# Substitutions in an antibody Fv against a Rothia HEAT repeat protein

## The starting design and how it sits

The starting design is an antibody Fv modelled against a helical surface of a HEAT repeat domain-containing protein from Rothia.

Target sequence: MGEELKRVVAYKLLSADRDTVIDGLMEMVFAVGDVTWVSEQLCEQADSADTGVSSLAITCFGHLAQLHQQVGDTSRIFQLLRDKHRSPVPDIRGAAEDAMEDISVFMGIDLRKK

Starting Fv: VH: EVQLVQSGAEVKKPGSSVKVSCKASGGIFKRYFYSWVRQAPGQGLEWMGGILPFLDIENYAQKFQGRVTITADESTSTAYMELSSLRSEDTAVYYCARDQNEGSLYYAGFGSWGQGTLVTVSS VL: NFMLTQPHSVSESPGKTVTISCTRSSGSIGSSRVYWYQQRPGSAPTTVIYRNDRRPSGVPDRFSGSIDSSSNSASLTISGLKTEDEADYYCQSFDRSLRAAVFGGGTKLTVL

The predicted pose of the binder on its target:
């Protein structure tokens, strides 16, 4: 049951249509219960050349913190968020800040202190 | 361009309910968080709650918990706020507002505002 | 839960600069983004600053926003004041733990 939803989402994430990719991001964060798998997809989408996609993917780590009190591989994901927080792109930097603040509130971990 | 068009003014009696609509155009309706904010005569802005239609995720201000119901209809791109057990202090202008960014689980702040709906509660 | 405190009123002459403060009572002002809304008498609010310091399309560049972590506050600065700027101004932030919007009490700007 969960494997079929992962296939549907994975197909959407490969789409050339921005709106289809965004729907896939939102569906997987809210409907796919496998936090590890979702986090892996988010890490890939966080590097998208489309800042609408990448900023939403980064924001979604904050959503995982709120919904599941975990974000997946913390070593990889916390480093990704710290790197994005230093981005010269304002929307990427802001998404990282929001995700870090959500992680602080819902998981009790302050990434700004390393 | 984003437009939020609200239903017309209402006059209600104490103890009744009111349901205000907010029709959105521009953008993909289900992806934005829609909030309801009220303003009593001569007073400031007060957030009541909101909804993300994508997954029907609702958040309510503690003050209104149990009296307000916020819903959305994707087929008509319309958000609704229903306030029950009306009292005279519920006399206010009720605004809908849309979050600036799509995909927010909870709102961050408002990019667009409806024109407001005056609800008057009197006997 | 925190409060945002604004001065009740400010006034200044046309052509001058005014700054409206928005002080957060607990927790860091930097933990959530700050928005500013203008409300002219009898009208709906409109957004003049989003995400601390950005202007929506159509808002004049004489409107600017800033954050001061040392005073735990946000500020709206309006330079080159015009009579059309006479309005109520509200700051707004977000309480993440309550998932709730928090508005300042509002500031009436008078342009004399």

Binder residues carry H: or L: for the heavy or light chain, target residues have no prefix, and numbering is sequential along each chain. All structures and outcomes here are computed, and none has been confirmed by experiment.

In the heavy chain, H:Arg31 forms salt bridges with Asp19 and Asp23, while H:Phe54, H:Leu55 and H:Ile57 cover a largely hydrophobic patch around Met26 and Phe30. CDR-H3 lies against Phe30, His63 and Gln66. In the light chain, L:Arg33, L:Arg51 and L:Arg96 face an acidic stretch that includes Glu97, Asp98 and Asp102.

Each candidate is built from and compared with the template, meaning the best design so far.

## H:R31P/L:R99T

For the H:R31P/L:R99T candidate, the predicted strength of binding shrinks sharply. In the template, H:Arg31 pairs with Asp19 and Asp23, and L:Arg99 rests against Gln66. The candidate cannot be placed reliably on the target, so its contacts are unknown. Both substitutions remove positive charge, and proline also constrains the backbone, but their effects cannot be separated. Neither is kept.

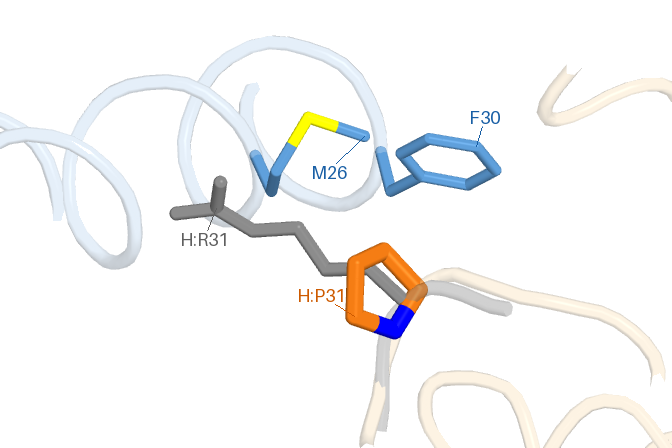
H:R31P near Met26 and Phe30, with the old binder laid onto the new pose, the old side chain gray, the new one orange and target residues blue. Dashes in these pictures mark polar contacts in a single prediction; only those that persist from model to model count as bonds in the text.

## H:L55F

If H:L55F is applied to the template, binding is expected to stay about flat. Leucine touches Phe30, and the larger ring also reaches Met26 and Glu27. Elsewhere, H:Phe54 gains contact with Asp23, while H:Glu102 loses its salt bridge to Arg18. These changes may offset one another, and the template stays.

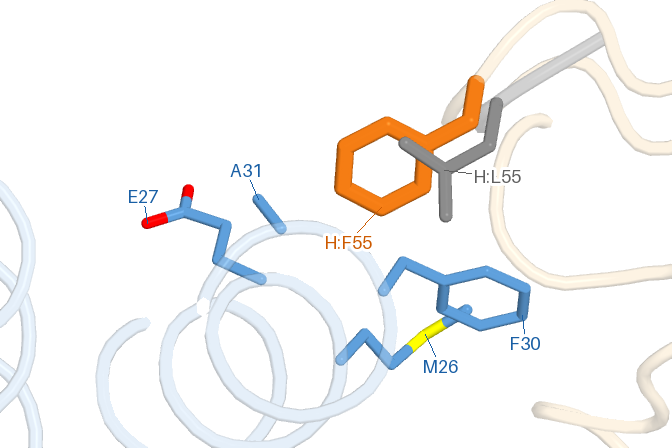
H:L55F with Met26, Glu27, Phe30 and Ala31.

## H:R31M

With H:R31M, the consequence is much worse predicted binding. Besides its salt bridges, arginine hydrogen-bonds to the Asp19 backbone and lies along Ile22 and Met26, whereas the methionine candidate has no dependable placement. Methionine is long and flexible but uncharged, which suggests that nonpolar contact alone is insufficient here. Arginine stays.

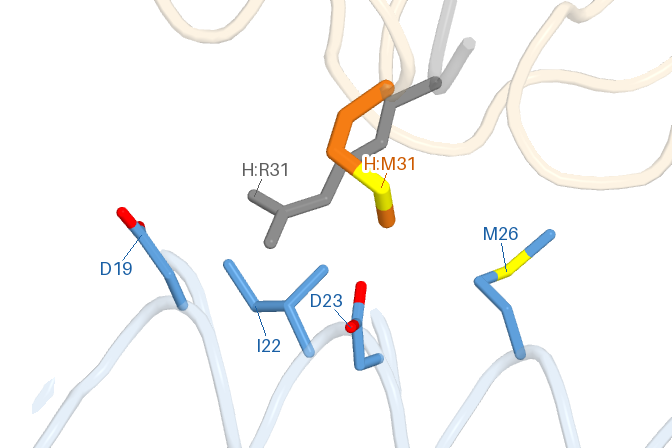
H:R31M with Asp19, Ile22, Asp23 and Met26.

## H:R31Y/H:L55F

Introduced into the template, H:R31Y/H:L55F produces a large loss in modelled binding. H:Tyr31 still touches Ile22 and Met26 and hydrogen-bonds to Asp23, but the salt bridges and all contact with Asp19 disappear. H:Phe55 meets Phe30 as leucine does. Since H:L55F alone is about neutral, tyrosine is the likelier cause. The pair is dropped.

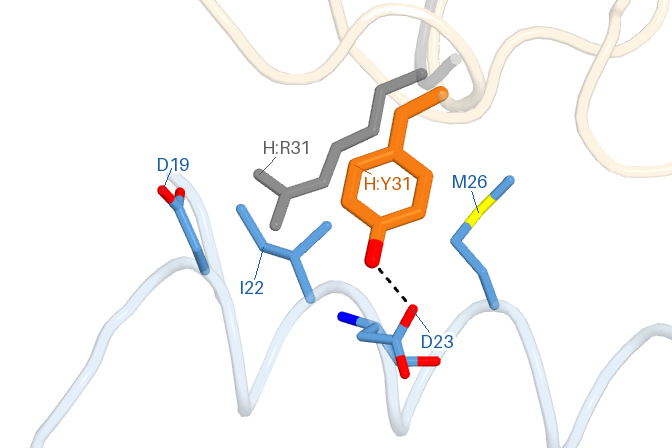
H:R31Y in the paired candidate, with Asp19, Ile22, Asp23 and Met26.

## H:R31Y

In predicted binding, the H:R31Y candidate is severely impaired. Tyrosine replaces arginine's salt bridges with hydrogen bonds to the side chain and backbone of Asp23. The pose shifts: H:Ile28 leaves Asp19, H:Glu102 leaves Arg18, and L:Arg33 trades Glu97 for Asp102. Neutral hydrogen bonds seem a poor replacement for a positive charge beside Asp19 and Asp23, and the template stands.

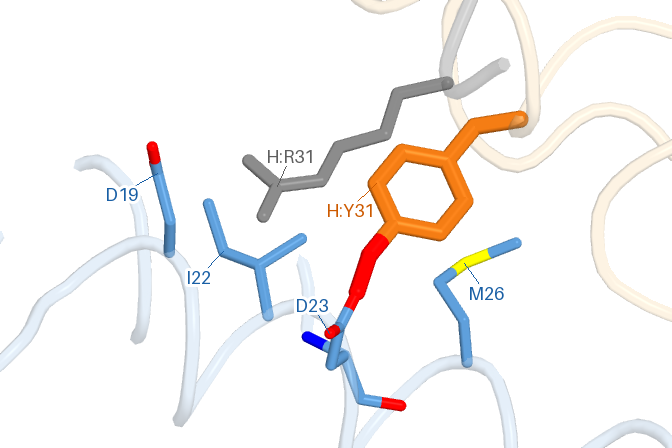
H:R31Y alone, with Asp19, Ile22, Asp23 and Met26.

## H:I28L/H:Y106R

For the H:I28L/H:Y106R candidate, the computed strength of binding persists at about the same level. H:Ile28 touches Asp19, whereas leucine finds no lasting partner. H:Arg106 exchanges tyrosine's Gln66 contact and Asp102 hydrogen bond for a salt bridge to Asp102. The effects may be small or may cancel, and neither substitution is carried forward.

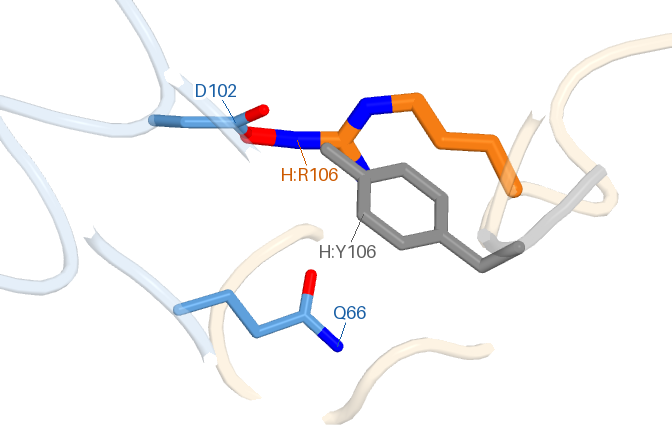
H:Y106R with Gln66 and Asp102.

## H:L105R

If H:L105R is applied, predicted binding goes down. Leucine sits against Phe30, His63 and Gln66. Arginine hydrogen-bonds to His63 and pairs with Asp102, but gives up Phe30 and Gln66, and neighboring H:Tyr106 also loses Gln66. Hydrophobic packing appears to be worth more here than an added salt bridge. Leucine stays.

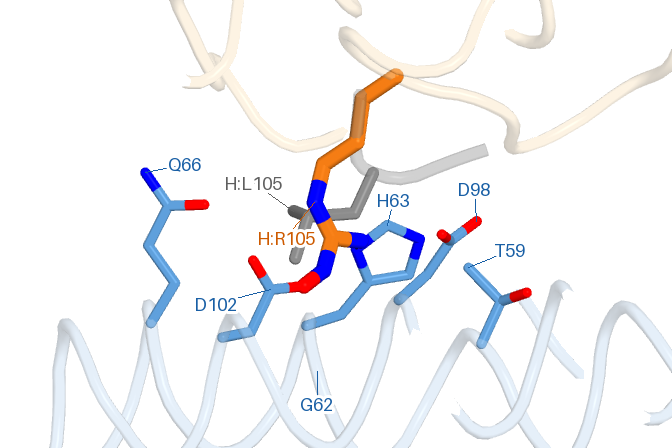
H:L105R with Thr59, Gly62, His63, Gln66, Asp98 and Asp102, the old binder laid onto the new pose.

## H:S104A

With H:S104A, modelled binding roughly holds. Serine and alanine both merely graze His63, so the hydroxyl probably contributes little. A new contact between H:Leu52 and Met26 brings no evident benefit, and the template is unchanged.

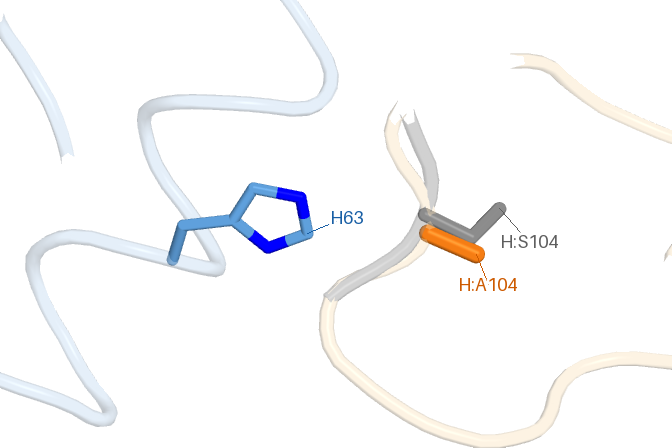
H:S104A beside His63.

## L:S31H/L:R99Y

Introduced into the template, L:S31H/L:R99Y produces a loss in predicted binding. Histidine settles against Glu101, which serine only brushes, and tyrosine keeps the Gln66 contact while adding Phe106. These fuller contacts do not explain the decline. Removing a positive charge near an acidic surface may matter, but neither substitution is isolated. Both are dropped.

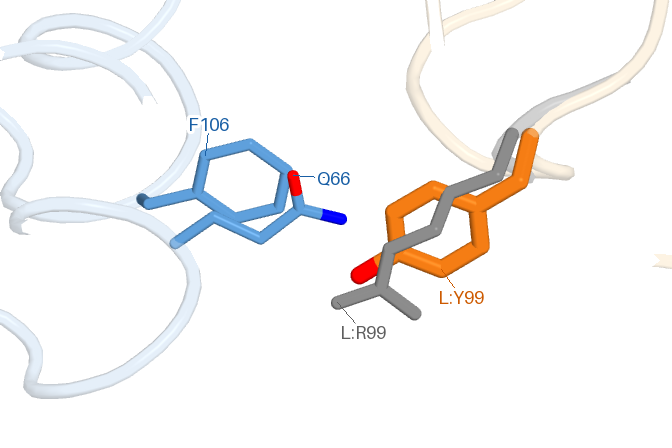
L:R99Y with Gln66 and Phe106.

## H:S104R

In computed binding, the H:S104R candidate is improved. Where serine hardly reaches His63, arginine extends from CDR-H3 to hydrogen-bond with Thr59 and form a salt bridge with Asp98. Given the neutral result for alanine, the gain probably comes from reach and charge. Unlike H:L105R, this substitution adds its charge without sacrificing hydrophobic packing. The candidate becomes the template.

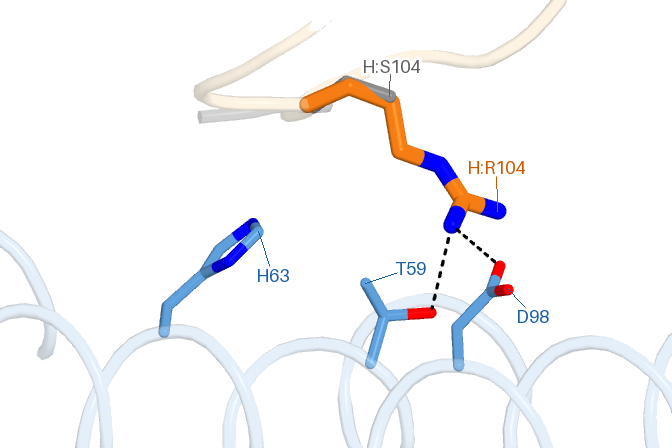
H:S104R with Thr59, His63 and Asp98.

## L:S31V

For the L:S31V candidate, the predicted strength of binding remains much the same. Serine skims Glu101, and valine makes only glancing contact with Glu101 and Arg112. Both seem too short to engage the target from this position. The template keeps serine.

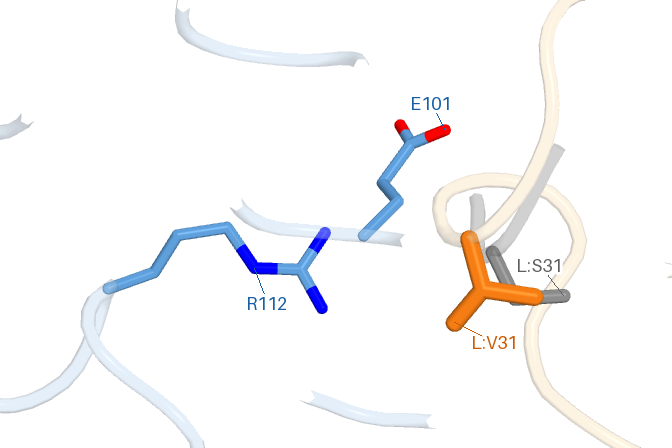
L:S31V with Glu101 and Arg112.

## L:R51K/L:R54N

If L:R51K/L:R54N is applied, binding is expected to stay roughly level. In the current template, L:Arg51 hydrogen-bonds to the Gly94 backbone and pairs with Asp98, while L:Arg54 just brushes Pro90. Neither replacement holds a consistent contact, but L:Arg33 picks up a hydrogen bond to the Gly94 backbone. Nearby arginines may be covering for the loss. The pair is not adopted.

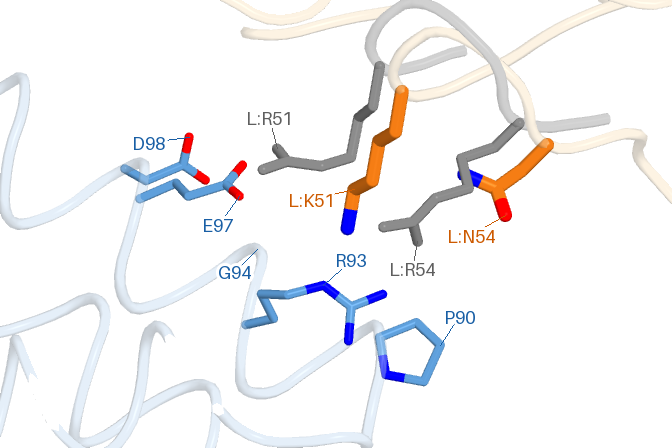
L:R51K/L:R54N with Pro90, Arg93, Gly94, Glu97 and Asp98.

## H:L55F on the H:S104R template

With H:L55F added to this template, predicted binding improves. The ring extends leucine's Phe30 contact to Met26 and Glu27, and L:Arg54 settles against Pro90.

The same substitution touches the same residues in the starting design without benefit. H:Arg104 may steady a pose in which the broader packing pays off, although the contacts do not establish this. A neutral substitution can therefore merit another try once the template changes. The template now carries H:S104R/H:L55F.

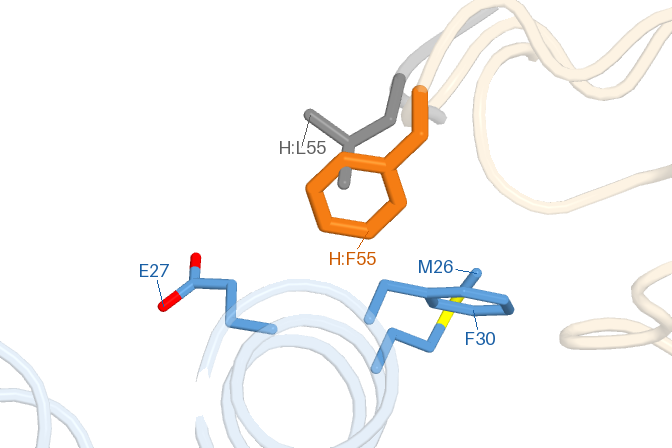
H:L55F with Met26, Glu27 and Phe30.

## L:R51Y/L:R96I

Introduced into the template, L:R51Y/L:R96I produces a steep loss in computed binding. L:Tyr51 keeps none of arginine's contacts with Gly94, Glu97 and Asp98. L:Ile96 touches Val105 and Phe106 but forfeits the Glu101 contact and the salt bridges to Asp98 and Asp102. L:Arg33 also loses Glu97, and H:Arg104 loses Thr59.

The earlier tolerance of lysine at L:51 points toward L:96, but lysine preserves a charge that tyrosine removes, so either substitution may contribute. Neither is kept.

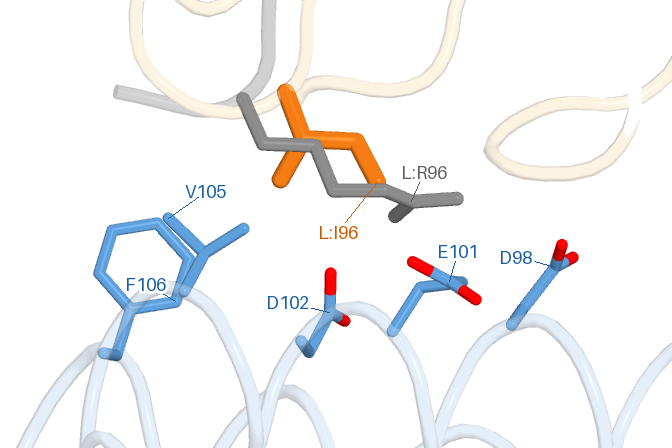
L:R96I with Asp98, Glu101, Asp102, Val105 and Phe106.

## H:F54W/L:R33P

In modelled binding, the H:F54W/L:R33P candidate is improved. Tryptophan retains phenylalanine's contacts with Asp23 and Met26 and exchanges Glu27 for Ile22. Proline gives up arginine's salt bridge to Glu97 and only grazes Asp98. Elsewhere, H:Arg31 loses Met26, H:Arg104 loses Thr59, and L:Arg54 approaches the like-charged Arg93.

The larger indole may cover the hydrophobic patch well enough to outweigh these costs, but the gain can be assigned only to the pair. Both substitutions are carried forward.

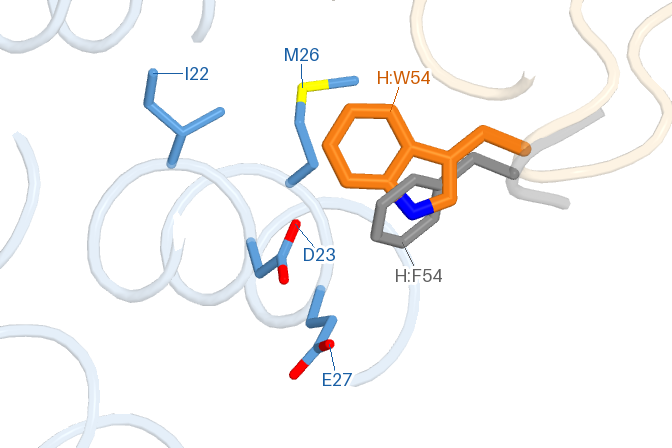
H:F54W with Ile22, Asp23, Met26 and Glu27.

## The resulting design

The best design of the series carries H:F54W/H:L55F/H:S104R/L:R33P. It is predicted to bind far better than the start, and its interface is modelled with confidence.

Final Fv: VH: EVQLVQSGAEVKKPGSSVKVSCKASGGIFKRYFYSWVRQAPGQGLEWMGGILPWFDIENYAQKFQGRVTITADESTSTAYMELSSLRSEDTAVYYCARDQNEGRLYYAGFGSWGQGTLVTVSS VL: NFMLTQPHSVSESPGKTVTISCTRSSGSIGSSPVYWYQQRPGSAPTTVIYRNDRRPSGVPDRFSGSIDSSSNSASLTISGLKTEDEADYYCQSFDRSLRAAVFGGGTKLTVL

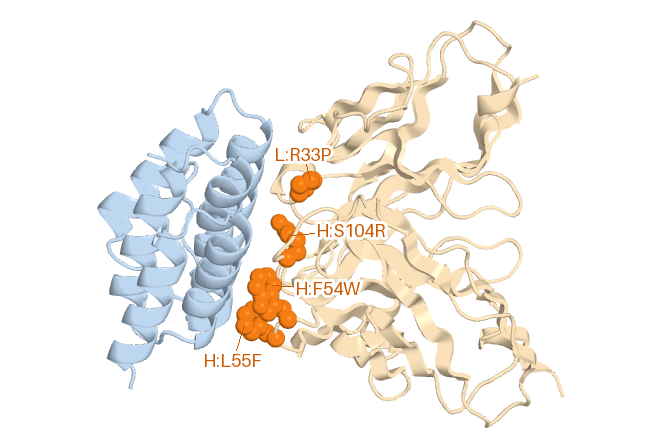
The whole final complex, with the target pale blue, the binder pale orange and side chains that differ from the start as orange spheres.

## What this target wants from a binder

The predictions favor well-placed arginines on either side of a hydrophobic center. On one side, H:Arg31 pairs with Asp19 and Asp23. On the other, H:Arg104 reaches Asp98, while L:Arg96 and L:Arg51 engage the acidic stretch from Glu97 to Asp102. Not every salt bridge appears necessary, since the best design does without L:Arg33.

In the center, they favor nonpolar side chains over Ile22, Met26 and Phe30: leucine at H:105, phenylalanine at H:55 once H:Arg104 is present, and tryptophan at H:54, assessed only alongside L:Pro33. H:Ile57 against Phe30 and the H:Gly103 backbone hydrogen bond to His63 also belong to the interface, though neither position is varied.

The predictions argue against uncharged replacements at H:31, trading the packing of H:Leu105 for a charge, and removing the charges at L:51 and L:96 together. They also disfavor the L:S31H/L:R99Y pair, despite its added contacts.